# Mutating a minibinder against a putative gamma-glutamylcyclotransferase

The binder covered a patch of helices and loops on a putative gamma-glutamylcyclotransferase from Sordariomycetes, a largely nonpolar surface with a few charged side chains. All structures here, and all judgments of whether a mutation raised, lowered or preserved binding, were computed rather than measured.

Target sequence: MSGEFTAFFYGTLMAPEIFYSVCYGESNPPAAIKSLHTLTPAVLHGYCRHRVQFADYPGIIAENGHSVRGIYATGLTEANMHKLDYFEGSEYERKDVKVKLLRKDGDKEVEGEEVGAVAYVFSFPEQLERGEWDFEQFRRDKMRFWARGDWKYEQGARLPDSVMRDDNTDPVPDPKDKAAIN

Starting minibinder, 92 residues: SRAAEVAAARQELRELVGWIVRLLDLITPDTSPEELRADVELIKVAIAVSLEQLEIIGDNPELYEQLQGFYDSDMGPEEQAELAEVAEDYLQ

Computed backbone of the complex, before any changes:
């Protein structure tokens, strides 16, 4: 059931939990489902990653002298790509790119094999901020909401009421905090 | 070892079958036709991977044939209900 598509993810989809949530509806699907894919560090030269104005997510645009570190994903089916297209929406276009896989050389990463992949390139450069998008800030502050499907709200889609306002219920609350559980 | 491989496959199969139940629970009368198509595709991926585990295990040809039948179907409401029953019976 493994697919033939490959992709390069440089933003929120670098988080495996987001990738699985988008493609499979759960941030932690069964291990046998996760094993359909390989996720490998990679670098895309000639592009720069910027934050999209008023958004939690980034875009890339072609920009000489710049590079973007990301994740090369394999095993993507047509259904996976349809889910990714929906997640990316009309603000991004598929582009065929070449990326260099990264491998360890001692304590450092070095560039290795060049491979083809689909990247989602942002369509509206004028809507990008000049500063670089901060993945670690996203991971710390926003990722858990995106893993639950809140990304539909950030992309202009309205989340169904049944999933909105899901307060921080992932941990088991202290008994004193149970009155705040929604 | 073969025994360890089979034990791992049984654990994976239970997780996959549990996931099938959760995927089926997402389908409601409000599910759009496009959402339904995508949900059915996910269920079929789960079935296909479950069939791989059943091949490794090798001792339940009846469940294999049932899941193969669901995989080959259009997964309409009747098949969805039957699959849910098969999955829940297995998990008991």
């Amino acid at each position: 059931m493994s697919g033939e598509f490959t992709a390069f993810f440089y933003g929120t989809l670098m988080a495996p939990e987001i990738f699985y949530s988008v493609c499979y509806g759960e941030s932690n699907p069964p291990a046998a489902i996760k094993s359909l894919h390989t996720l490998t560090p990679a670098v895309l030269h000639g592009y720069c990653r910027h934050r999209v104005q008023f958004a939690d997510y980034p875009g890339i645009i072609a920009e000489n002298g710049h590079s973007v570190r990301g994740i090369y994903a394999t095993g993507l089916t047509e259904a996976n790509m349809h889910k990714l297209d929906y997640f990316e929406g009309s603000e991004y276009e598929r582009k065929d790119v070449k990326v260099k896989l990264l491998r360890k050389d001692g304590d450092k990463e070095v560039e290795g094999e060049e491979v083809g992949a689909v990247a989602y390139v942002f369509s509206f450069p004028e809507q990008l901020e000049r500063g670089e998008w901060d993945f670690e800030q996203f991971r710390r502050d926003k990722m858990r909401f995106w893993a639950r499907g809140d990304w539909k709200y950030e992309q202009g889609a309205r989340l169904p009421d049944s999933v909105m306002r899901d307060d921080n219920t992932d941990p088991v609350p202290d008994p004193k905090d149970k009155a705040a559980i929604n | 070892s073969r025994a360890a491989e089979v034990a791992a496959a049984r654990q994976e199969l239970r997780e996959l079958v549990g996931w099938i139940v959760r995927l089926l629970d997402l389908i409601t009368p409000d599910t759009s036709p496009e959402e339904l198509r995508a949900d059915v595709e996910l269920i079929k991926v789960a079935i296909a991977v479950s069939l791989e585990q059943l091949e490794i295990i090798g001792d339940n040809p009846e469940l294999y044939e049932q899941l193969q039948g669901f995989y080959d179907s259009d997964m309409g409401p009747e098949e969805q209900a039957e699959l849910a029953e098969v999955a829940e019976d297995y998990l008991q």

On binder helix 1, E12 hydrogen-bonded to the backbone of target A32, E15 rested on target P30, and L16 covered P30 and I33. Binder W19 lay across target Y24, E26, P30 and I33, while binder R22 formed a salt bridge with E26. On helix 2, E41, L42 and V45 met target A79, Y24 and M1, respectively, and V49 sat against target A32, I33 and L36. Y71, on helix 3, also reached target M1.

## Round 1: E12L and A38Y

With E12L and A38Y in place, the prediction left the starting design as the better binder. Binder E12 had hydrogen-bonded to the backbone of target A32, and binder A38 had grazed target K83. The variant could not be placed reliably. A leucine side chain cannot make that bond, and tyrosine may have crowded helix 2, but the effects were not separated.

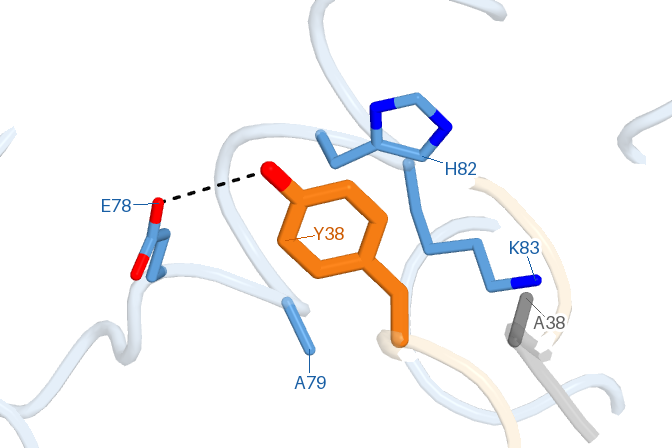
A38Y near target E78, A79, H82 and K83, with the old side chain gray, the new one orange and target residues blue. Here and below, any dashes link polar atoms that lie close in one sampled model; the text counts only contacts that most of the models share.

## Round 2: E15L and L16Y

The E15L/L16Y variant was predicted to associate far less readily than the current lead, still the starting design. Both original residues had leaned on target P30, with L16 also reaching I33. No dependable binding arrangement emerged. Tyrosine may have been too large for the space leucine filled, though E15L could also have contributed.

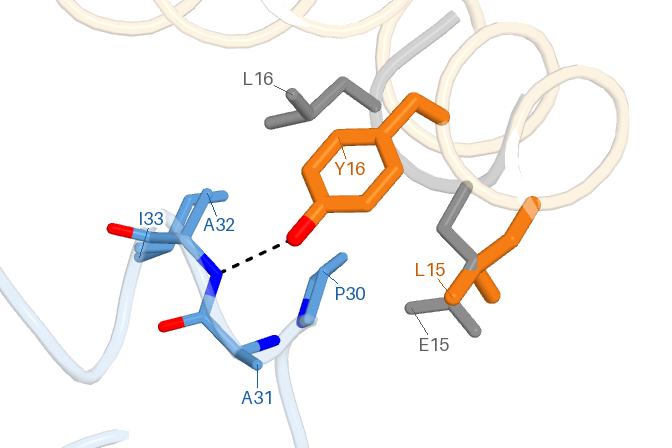
L16Y and E15L beside target P30, A31, A32 and I33.

## Round 3: L42K and Y71E

The variant carrying L42K and Y71E engaged the target much less strongly than the current lead in the modelling. Binder L42 had contacted target Y24, and binder Y71 target M1. The new geometry was uncertain, but charged groups are costly to strip of water and probably suited these partners poorly.

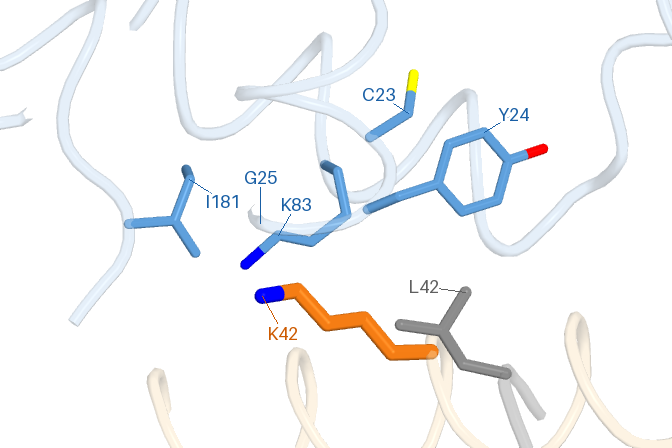
L42K with target C23, Y24, G25 and K83.

## Round 4: E52F

For predicted binding, E52F was harmful. Neither glutamate nor phenylalanine at this helix 2 position kept a consistent contact with the target, so the contacts did not explain the loss.

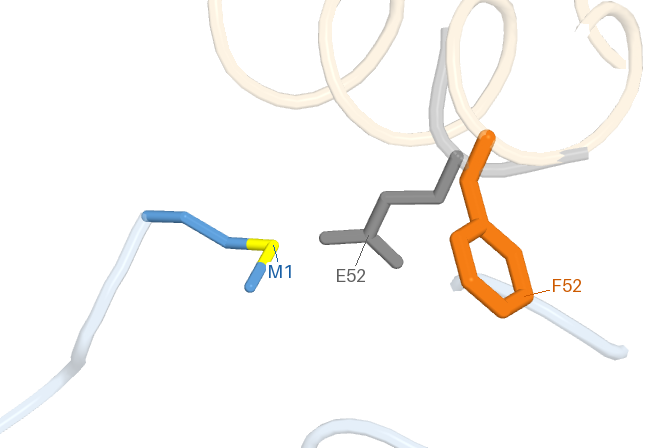
E52F near target M1.

## Round 5: V45E

Adopting V45E was expected to give a weaker binder than the current lead. Valine on helix 2 had rested against target M1, whereas glutamate only brushed target Y24 and T77. The mutation seemed to trade a nonpolar contact for a charge with no partner.

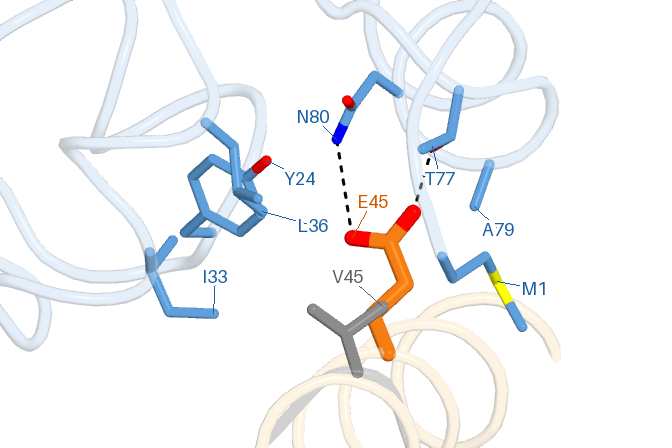
V45E among target M1, Y24, I33, L36 and T77.

## Round 6: E15I and W19L

With E15I and W19L, the binder was modelled as associating less readily than the current lead. Binder I15 kept the contact with target P30, but L19 reached only I33, giving up tryptophan's contacts with Y24, E26 and P30. Binder L42 gained a contact with target K83. Loss of the broad ring was the likelier cause, although it was not tested alone.

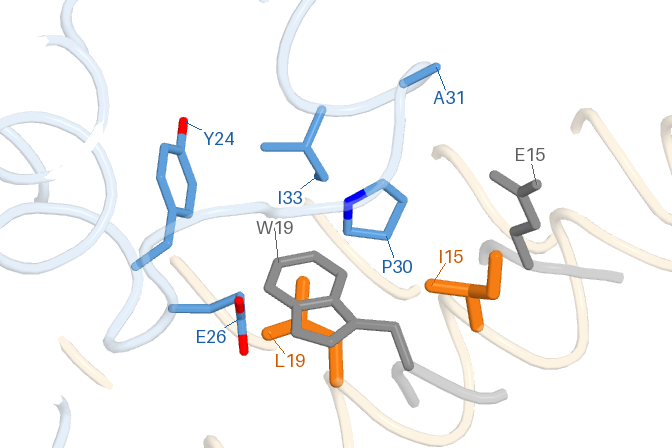
W19L and E15I against target Y24, E26, P30 and I33.

## Round 7: A46I

The A46I variant was computed to engage the target less strongly than the current lead did. Alanine on helix 2 had just reached target I33, and the variant's position on the target was unresolved. There may have been too little room for a larger, branched side chain.

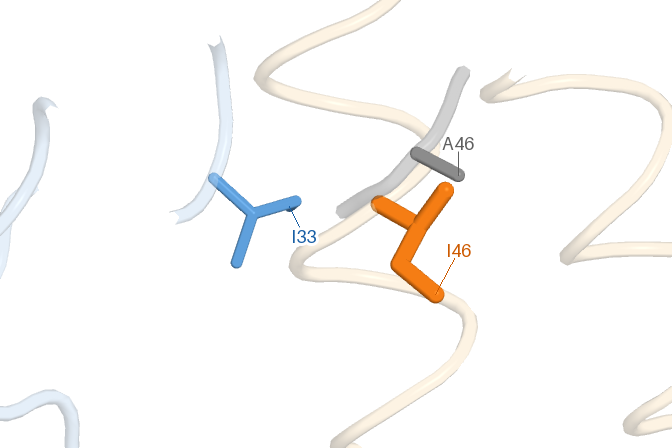
A46I next to target I33.

## Round 8: E41H and L42G

Together, E41H and L42G were very harmful to predicted binding. Binder E41 had lain against target A79, and binder L42 against target Y24. No trustworthy complex was obtained. Glycine removes the nonpolar side chain and tends to loosen helices, a plausible cause, though histidine's share was unknown.

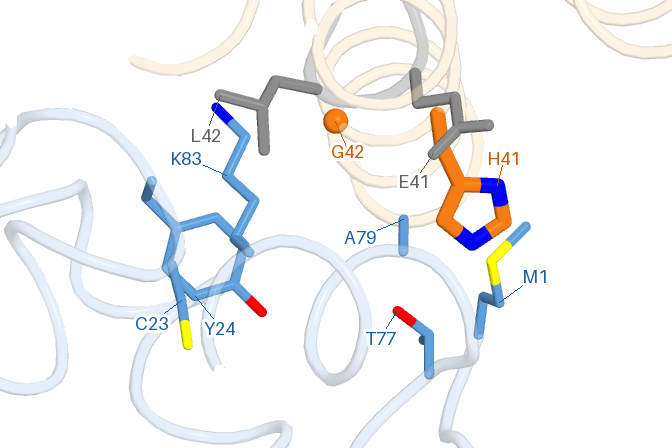
E41H and L42G with target Y24, T77, A79 and K83.

## Round 9: L42I and V45I

Once L42I and V45I went in, the variant was predicted to outperform the current lead by a wide margin. Binder I42 kept target Y24 and added A79, while position 45 moved from target M1 to T77. Isoleucine branches closer to the backbone than leucine and is larger than valine, so helix 2 may have fitted more snugly. Neither mutation could be credited alone, and both were carried forward in the new lead.

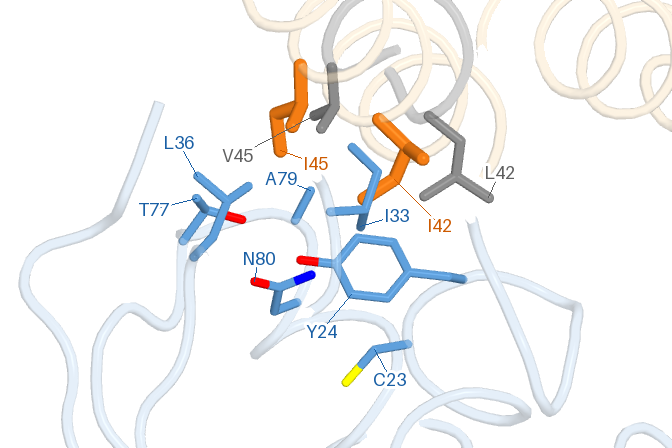
L42I and V45I among target Y24, I33, L36, T77 and A79.

## Round 10: E41Q and I42D

The E41Q/I42D variant was expected to associate less readily than the current lead. Binder Q41 preserved the hydrogen bond that E41 now made to the backbone of target A79. Binder D42 gave up target Y24 and A79 for a salt bridge with K83, but binder D39 lost its own bridge to that lysine. On helix 1, L16 gained target A32 and W19 lost target E26. Exchanging salt bridges apparently did not repay the lost nonpolar contact.

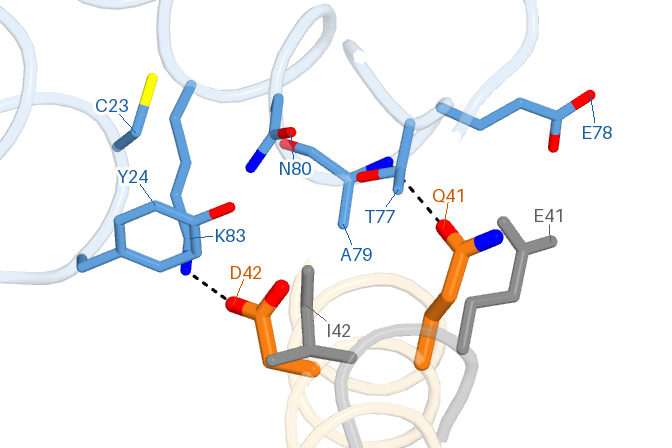
I42D and E41Q near target Y24, A79 and K83.

## Round 11: L23E and E41F

Carrying L23E and E41F, the binder engaged the target far less strongly than the current lead in the calculation, and its placement was unreliable. Binder L23, on helix 1, had only skimmed target Y24. Phenylalanine's side chain could not replace the hydrogen bond from binder E41 to target A79, but the new charge at 23 may also have mattered.

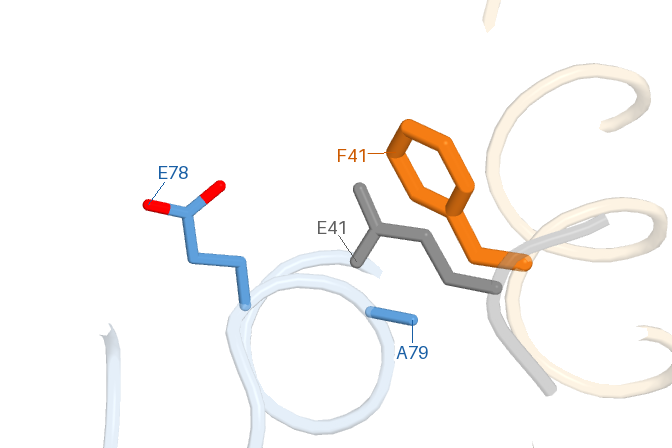
E41F beside target E78 and A79.

## Round 12: L23K

L23K was detrimental to computed binding. Lysine replaced a glancing contact with target Y24 by a hydrogen bond to its backbone. Binder W19 also gained a hydrogen bond to target E26, and binder I42 reached target K83. These gains did not explain the outcome; perhaps leucine had supported the binder's own fold.

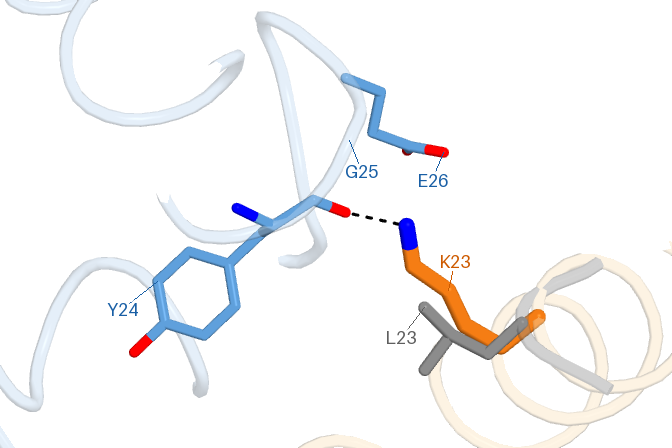
L23K alongside target Y24, G25 and E26.

## Round 13: E34Y and V49F

With E34Y and V49F introduced on helix 2, the current lead remained the better predicted binder. Position 34 touched target H82 before and after. Binder V49 had contacted target I33 in the lead, and F49 spread over M1, A32, I33 and L36. However, binder E12 lost its hydrogen bond to target A32, binder L16 lost target I33, and binder I42 traded target A79 for K83. The bulky ring may have pushed the helices out of position.

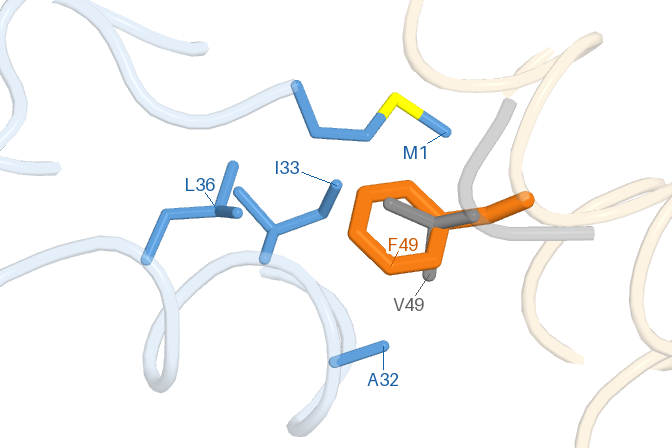
V49F against target M1, A32, I33 and L36.

## Round 14: E15R and I42L

The E15R/I42L variant associated far less readily than the current lead, according to the prediction. Position 15 left target P30 to hydrogen-bond with the backbone of N28. Binder L42 touched target Y24 and A79, as isoleucine had. Either the lost proline contact or a subtler mismatch in shape at 42 could have been responsible.

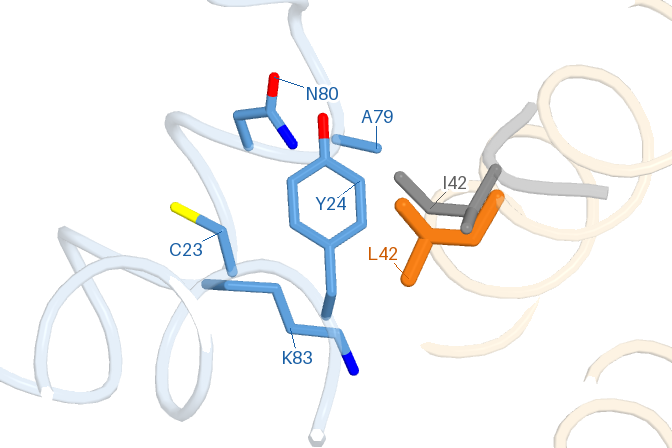
I42L with target C23, Y24, A79, N80 and K83.

## Round 15: E12L and L16Y

The variant with E12L and L16Y was modelled as engaging the target much more weakly than the current lead. Binder E12 had hydrogen-bonded to the backbone of target A31 and A32, and binder L16 had covered target P30 and I33. The new contacts could not be assigned. Both mutations had appeared in earlier unfavorable pairs, but neither was tested singly.

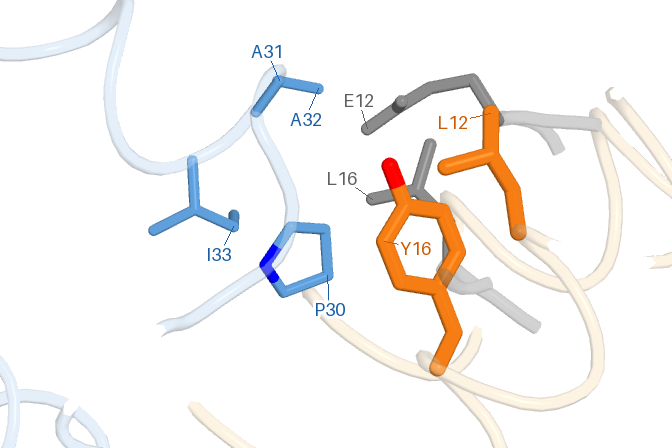
L16Y and E12L near target P30, A31, A32 and I33.

## Round 16: I42M

For predicted binding, I42M was severely harmful. Methionine kept target Y24 but lost A79, and binder A38 lost A79 as well. Nonpolar character alone seemed insufficient here: a flexible, unbranched chain may have held helix 2 against the target less well than isoleucine.

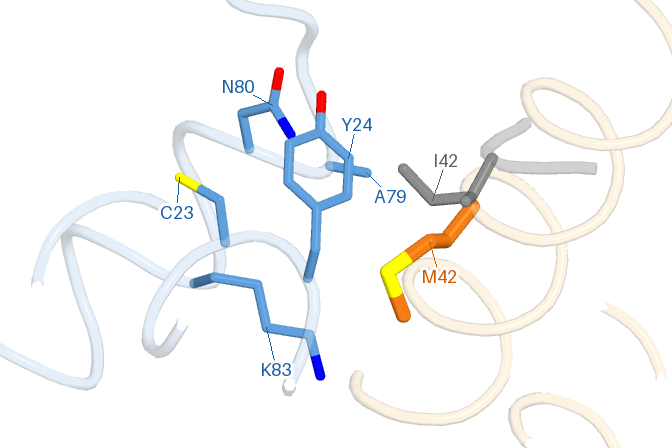
I42M among target C23, Y24, A79, N80 and K83.

## Round 17: W19F

With W19F, the variant was predicted to outperform the current lead. Phenylalanine retained tryptophan's contacts with target Y24, E26, P29, P30 and I33, and binder L16 gained target A32. The smaller ring may have let helix 1 settle closer while still offering a flat face to the tyrosine and prolines. The mutation was kept.

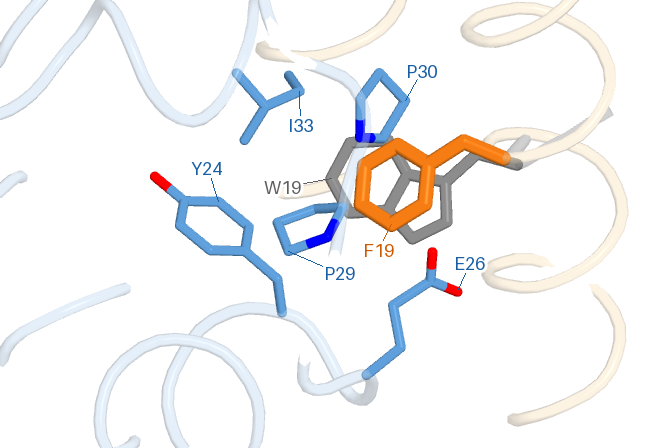
W19F against target Y24, E26, P29, P30 and I33.

## The final design

The best design combined W19F, L42I and V45I, and was predicted to bind far better than the start, with a confidently modelled interface.

Final sequence: SRAAEVAAARQELRELVGFIVRLLDLITPDTSPEELRADVEIIKIAIAVSLEQLEIIGDNPELYEQLQGFYDSDMGPEEQAELAEVAEDYLQ

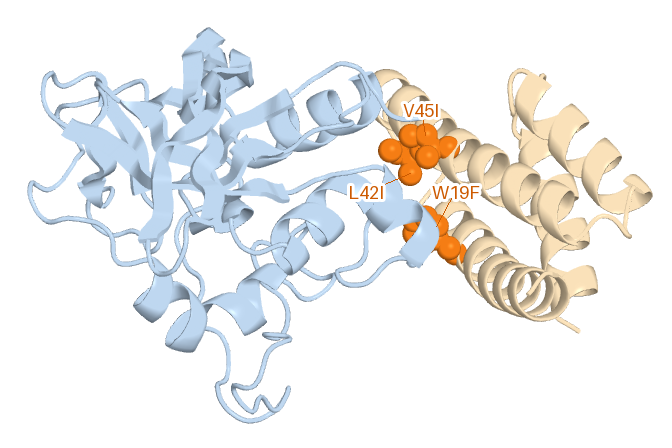
The whole final complex, with the target pale blue, the binder pale orange and side chains that differ from the start as orange spheres.

## What this target wants from a binder

The predictions favored a closely fitted nonpolar center. At binder position 19 that meant an aromatic ring over target Y24, P29, P30 and I33, with phenylalanine preferred to tryptophan. On helix 2 it meant isoleucines at 42 and 45, the first against target Y24 and A79 and the second against T77. Binder L16 and V49 completed the cover around target A32 and I33.

The favored design also kept polar anchors around this center. Binder E12 and E41 hydrogen-bonded to the target backbone, binder R22 paired with target E26, and binder E35 and D39 paired with target K83.

Single mutations argued against methionine at 42, glutamate at 45, isoleucine at 46, lysine at 23 and phenylalanine at 52. Paired mutations argued, less certainly, against charge or glycine at 42, leucine at 12 or 19, and large rings at 16, 38, 41 or 49. Overall, the predictions favored side chains of matching size and shape over those that merely added contacts.